# Shaping a minibinder against a fungal J domain

The target is a J domain-containing protein from Pezizomycotina.

Target sequence: MSHLPPDPYKILGVHKDAQISEVRSAYKKLVLKCHPDKVQDPKLKLEKQDEFQRVQQAYELLSNDREREKYNNQSSSAPRCSGGEKGG

Starting binder sequence: SPPLSEEDMILLGILEINIEDLEEARRNGEPVDIEEYREYIRETREEISPDGRRRYRRKAREVRRLLRELQ

The predicted pose of the binder on its target:
């Protein structure tokens, strides 16, 4: 089972510090390559449709400054693992 | 107006992204690869459905217009 939360930076293959131009370039290349109409095997086509939807969602998140900041804050707003180092 | 297919909307979205890229390149004074943007116009034209061609032509014309301004 791979119910990991989708990391939009990994999905697009860009750094967390990627500028908008790099996000846009990665998206354009991925959607033209992974377009479902270019895949003939129906099992592979279903996997490509799912991957394509994840690429779409990642782009919508990272291309919107407000949503991008919300995601970054949400992933780092509860740092419970690295507080007090005194016990071990 | 009837909704376009998801695939047509994605293809039109590529052209919209190209418009944003070209506007930012103009703002930053950076050169652009004219042939690369023409290739995107051509590839999206070949895949756009008849229902999306009017919107494609409008966006492709806008991309070409920006490319002329940047030459």
């Amino acid at each position: 089972m791979s119910h990991l939360p989708p990391d939009p930076y990994k999905i697009l293959g860009v750094h967390k510090d990627a500028q908008i131009s790099e996000v846009r370039s990665a998206y354009k290349k991925l959607v033209l390559k992974c377009h479902p109409d270019k895949v003939q095997d129906p099992k592979l086509k279903l996997e490509k449709q799912d991957e394509f939807q994840r690429v779409q969602q990642a782009y919508e998140l990272l291309s919107n400054d407000r949503e991008r900041e919300k995601y970054n804050n949400q992933s780092s707003s509860a740092p419970r693992c690295s507080g007090g180092e005194k016990g071990g | 107006s009837p909704p376009l297919s998801e695939e047509d909307m994605i293809l039109l979205g590529i052209l919209e992204i190209n418009i944003e890229d070209l506007e930012e390149a103009r703002r930053n004074g950076e050169p652009v690869d004219i042939e690369e943007y023409r290739e995107y116009i051509r590839e999206t034209r070949e895949e756009i459905s008849p229902d999306g061609r009017r919107r494609y032509r409008r966006k492709a014309r806008e991309v070409r217009r920006l490319l002329r301004e940047l030459q």

Every structure and binding effect described here is computed, not measured.

## The flanks near target Lys28 and His35

Against the starting design, our first baseline, Y37H is predicted to make a poorer binder. Binder Tyr37, on helix 2, only grazes target Lys28. The histidine variant cannot be placed reliably on the target, so contacts do not explain the loss.

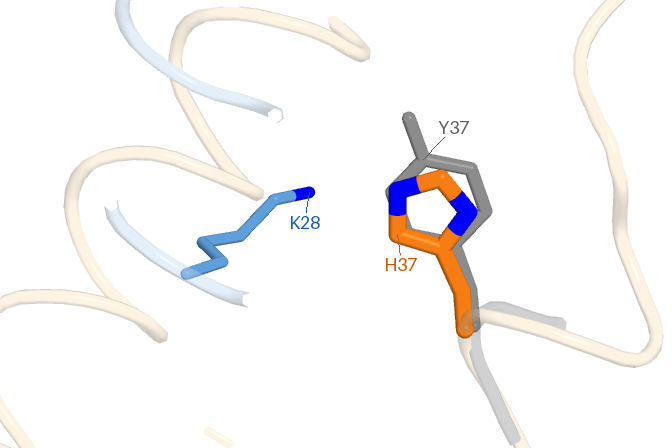
Y37H laid onto the baseline pose beside target Lys28, with the old side chain gray, the new one orange and target residues blue. Dashes in these pictures mark polar contacts in a single prediction; the text follows the consensus of the predictions, so the two can differ.

With E7Y, binding is expected to stay level with the baseline. On binder helix 1, Glu7 rests against target His35 near the like charge of Asp37. Tyrosine removes that repulsion, touches both residues and hydrogen-bonds to His35, yet brings no net benefit and is not kept.

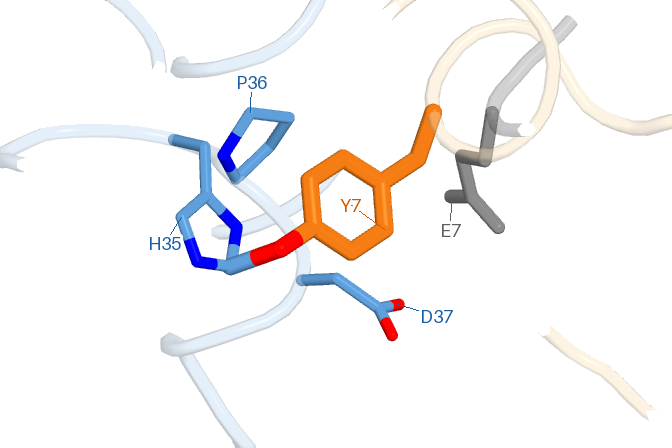
E7Y beside target His35, Pro36 and Asp37.

Provided E47L is present, the binder's modelled hold tightens greatly. On helix 2, binder Glu47 forms a salt bridge with target Lys38, whereas leucine lies against His35 and Lys38, suggesting that this patch rewards nonpolar contact over charge pairing. Among other shifts, binder Glu7 leaves target Asp37 and meets Phe52. This design becomes the baseline.

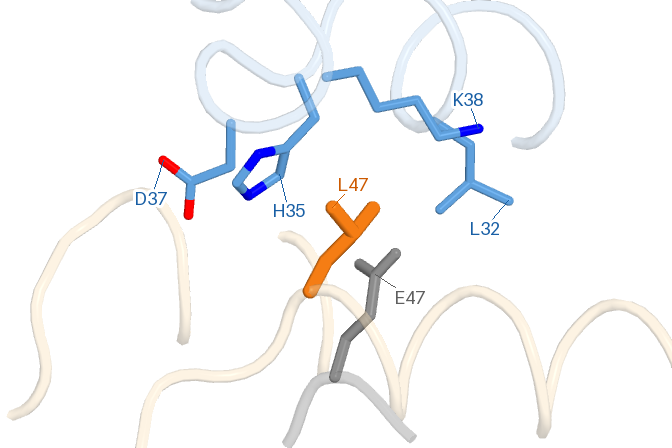
E47L among target Leu32, His35, Asp37 and Lys38.

## The middle of binder helix 1

Compared with that baseline, I17Q is predicted to weaken binding. Binder Ile17 nestles among target Arg24, Tyr27, Lys28 and Tyr59, but glutamine retains only Arg24. A polar amide probably suits these rings and long carbon chains poorly.

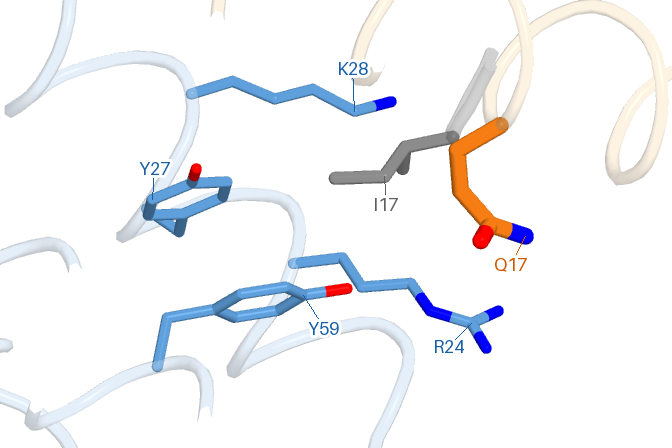
I17Q among target Arg24, Tyr27, Lys28 and Tyr59.

Once I14Y is made, affinity is expected to remain about the same. Tyrosine covers target Lys28, Val31 and Leu32 just as isoleucine does. Binder Tyr37 gains a hydrogen bond to target Lys28 while binder Tyr40 loses its packing, perhaps an even trade. The baseline stands.

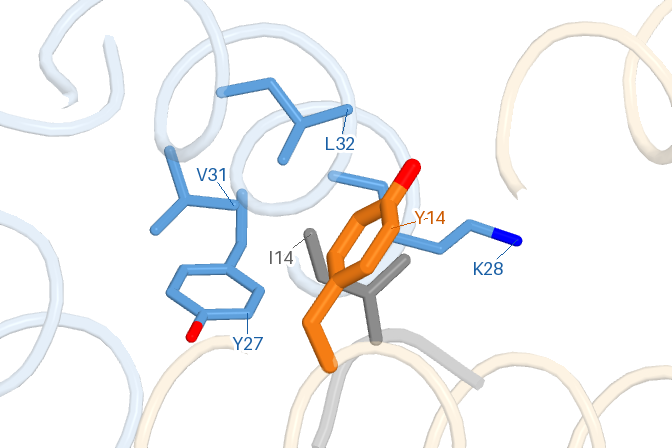
I14Y beside target Tyr27, Lys28, Val31 and Leu32.

With I17M in place, the predicted grip holds steady. Unlike glutamine, methionine preserves the contacts with target Arg24, Tyr27, Lys28 and Tyr59, supporting a preference for hydrophobic side chains here. The baseline keeps Ile17.

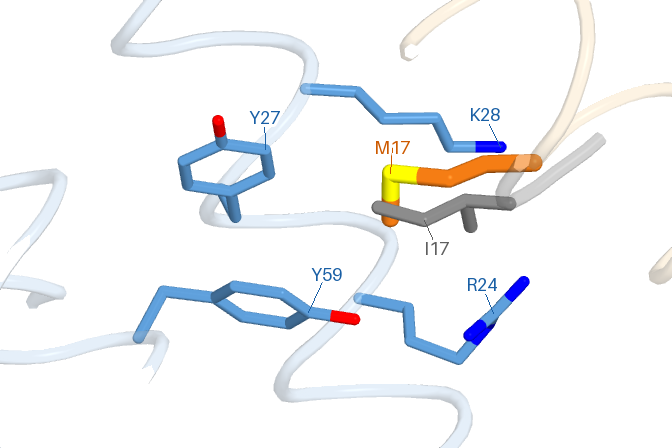
I17M among target Arg24, Tyr27, Lys28 and Tyr59.

## Along the target helix from Arg24 to Leu32

Together, D21S, E36D and Y40S are predicted to leave a far poorer binder. Binder Asp21, on helix 1, trades salt bridges with target Arg24 and Lys28 for a serine hydrogen bond to Arg24. On binder helix 2, Ser40 loses tyrosine's packing against target Lys28 and Leu32, while binder position 36 remains peripheral. Either loss could matter, but the effects cannot be separated.

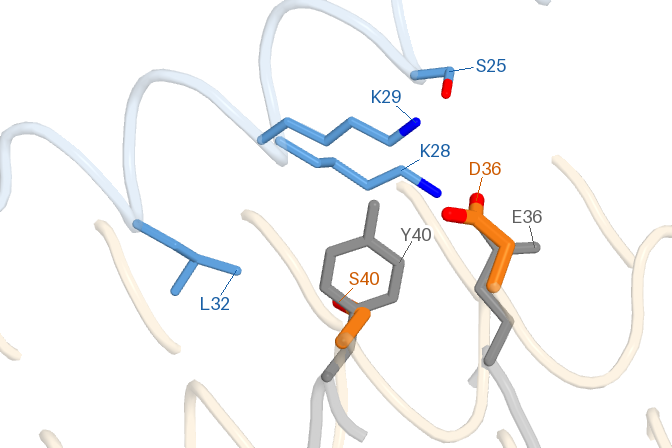
Y40S and E36D near target Ser25, Lys28, Lys29 and Leu32.

With E43I, binding is expected to fall sharply. Both side chains at this helix 2 position lean on target Leu32, and binder Glu7 loses touch with target Pro36. These small differences do not explain so large a drop.

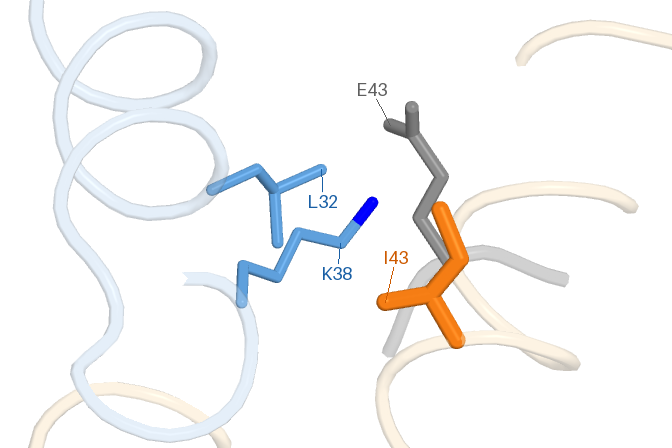
E43I beside target Leu32 and Lys38.

When I10V, D21L and L47Y are combined, the computed hold loosens greatly. The changes shorten binder Ile10, which meets target Val31, Phe52 and Gln56, remove the charge paired with target Arg24 and Lys28, and enlarge binder residue 47. No dependable complex emerges, and no single change can be blamed.

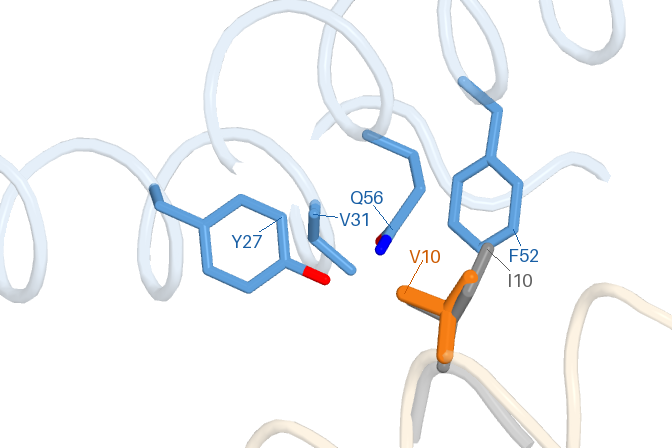
I10V laid onto the baseline pose near target Tyr27, Val31, Phe52 and Gln56.

## Target Phe52 and the neighbouring helical face

Against the baseline, E6K, E7Y and I14S are predicted to yield a better binder. Binder Lys6 gives up a hydrogen bond to target Gln53, binder Tyr7 keeps contact with target Pro36 and Phe52 but loses a hydrogen bond to Gln49, and binder Ser14 sheds most of isoleucine's packing. Meanwhile, binder Tyr40 gains a hydrogen bond to the backbone of target Lys28, and binder Leu47 reaches target Leu32. Helix 2 may therefore seat better, though the credit belongs to the set. All three changes are carried forward.

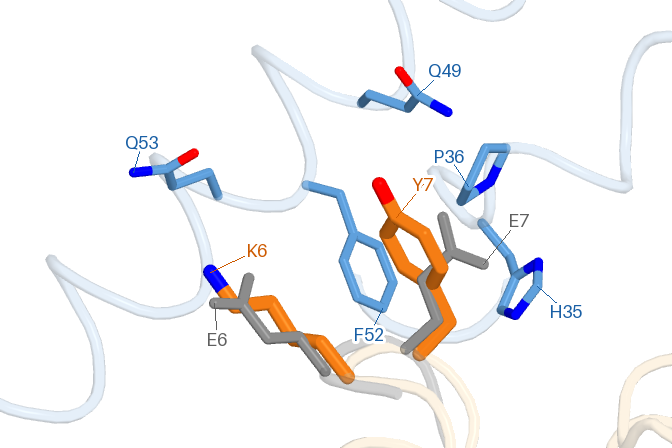
E7Y and E6K near target His35, Pro36, Gln49, Phe52 and Gln53.

Once T44F is added, binding is expected to decrease steeply. Threonine and phenylalanine both merely brush target Leu32 from binder helix 2. The ring may crowd the binder's own helices, but the contacts show no clear cause.

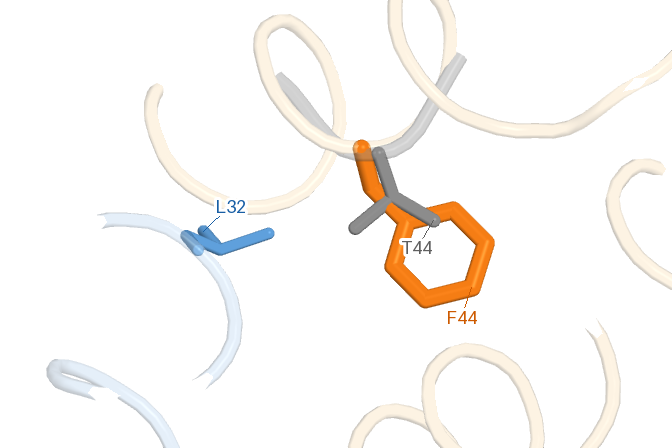
T44F beside target Leu32.

With I17H, D21N and Y40V present, the predicted hold becomes much looser. These changes alter the hydrophobic contact near target Tyr27 and Tyr59, the charge facing Arg24 and Lys28, and the ring covering Lys28 and Leu32. The variant has no trustworthy bound arrangement, so its contacts are unknown.

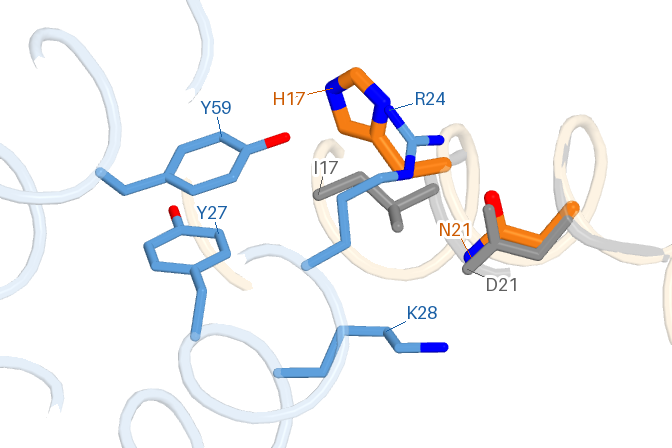
I17H and D21N laid onto the baseline pose near target Arg24, Tyr27, Lys28 and Tyr59.

On its own, D21Q is predicted to leave binding essentially unchanged. A hydrogen bond to target Lys28 replaces the salt bridges with Arg24 and Lys28, suggesting that a neutral polar partner can suffice. The baseline retains Asp21.

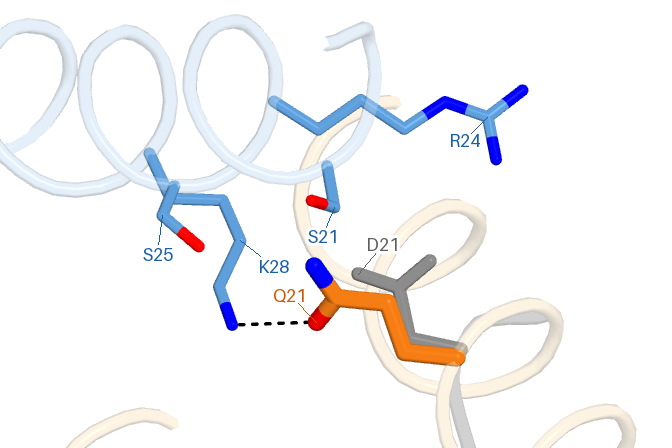
D21Q near target Ser21, Arg24, Ser25 and Lys28.

## Around target Val31 and His35

With L11F, affinity is expected to drop far below the baseline. On helix 1, binder Leu11 touches target His35, and phenylalanine extends to Val31 and Leu32 as well. However, binder Leu47 loses target Leu32, so the ring may gain its contacts at a neighbour's expense.

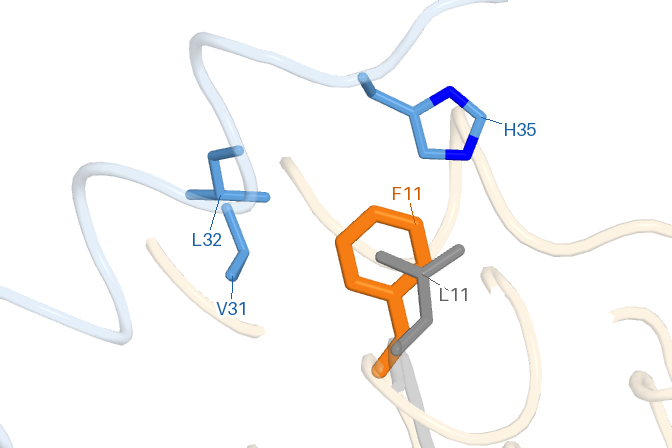
L11F beside target Val31, Leu32 and His35.

Given L47W, the modelled grip loosens. Tryptophan keeps leucine's contacts with target His35, Asp37 and Lys38 but misses Leu32. Shape evidently may matter here as much as nonpolar character.

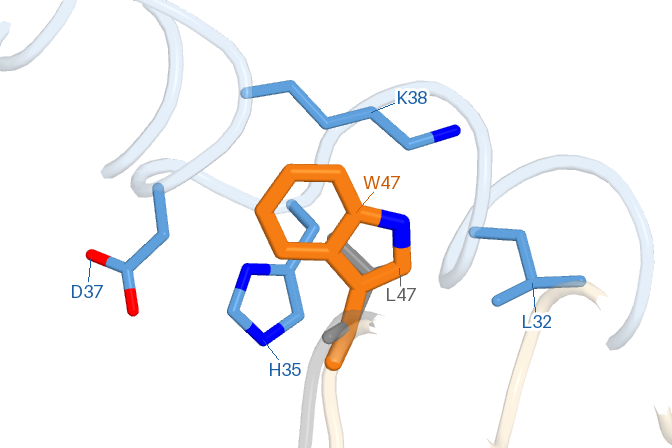
L47W among target Leu32, His35, Asp37 and Lys38.

Relative to the baseline, I10A is predicted to improve binding. Alanine on binder helix 1 still meets target Val31 and Phe52, though no longer Gln56. Binder Tyr7 now reaches target His35, and binder Leu11 reaches target Val31, as if the smaller side chain lets the helix settle closer. This design becomes the baseline.

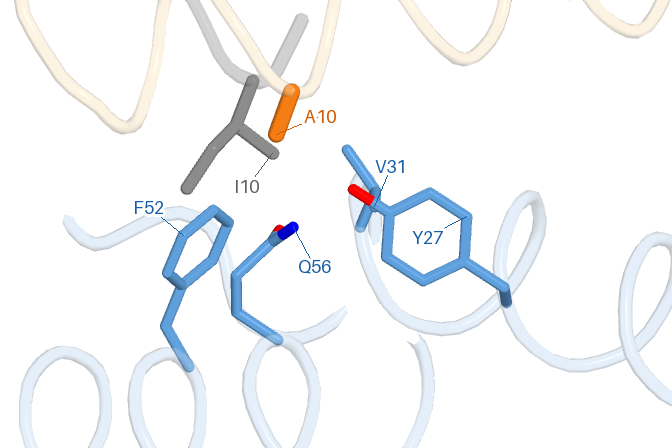
I10A near target Tyr27, Val31, Phe52 and Gln56.

Once S14H, I17L and L47V are introduced, binding is expected to decline sharply. They enlarge a binder residue that skims target Tyr27, Lys28 and Val31, reshape the one against Tyr59, and shorten the one spanning Leu32 to Lys38. The binder's placement becomes uncertain, leaving the cause unresolved.

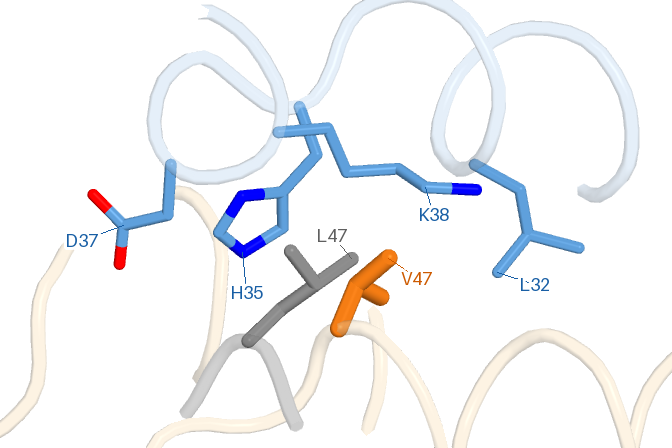
L47V near target Leu32, His35, Asp37 and Lys38.

## The binder's connecting loop

Provided P31S is the only change, the predicted hold stays about the same. Neither proline nor serine in this binder loop makes lasting contact with the target, and the baseline keeps proline.

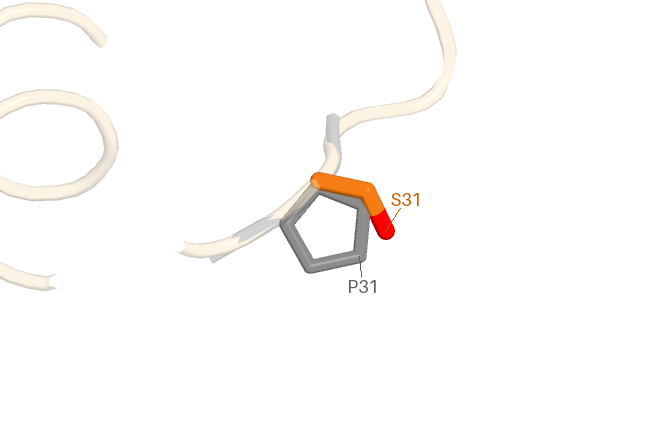
P31S, with no target residue near enough to draw.

## The assembled interface

The best design carries E6K, E7Y, I10A, I14S and E47L. Its interface is modelled with confidence, and it is predicted to bind far better than the starting design.

Final binder sequence: SPPLSKYDMALLGSLEINIEDLEEARRNGEPVDIEEYREYIRETRELISPDGRRRYRRKAREVRRLLRELQ

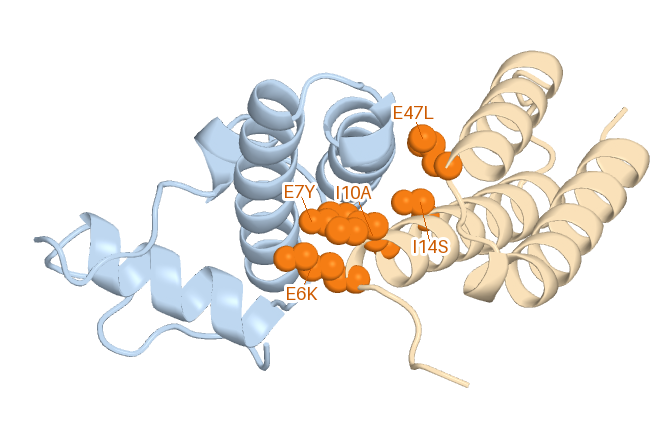
The whole final complex, with the target pale blue, the binder pale orange and side chains that differ from the start as orange spheres.

The predictions favor hydrophobic anchors at binder positions 17 and 47: isoleucine or methionine against target Arg24, Tyr27, Lys28 and Tyr59, and leucine across target Leu32, His35, Asp37 and Lys38. Over target Val31 and Phe52 they favor a small alanine at binder position 10, flanked by binder Tyr7 and Leu11. Binder position 14 accepts several sizes, with serine in the best combination.

Binder Tyr40 and Glu43 cover target Leu32, while binder Asn18, Glu20 and Asp21 supply polar partners for target Arg24 and Lys28, although glutamine can replace the aspartate. The predictions disfavor glutamine at binder position 17, isoleucine at 43, and large aromatic rings at 11, 44 and 47. This target appears to reward side chains that fit their own patch and leave their neighbours room to reach theirs.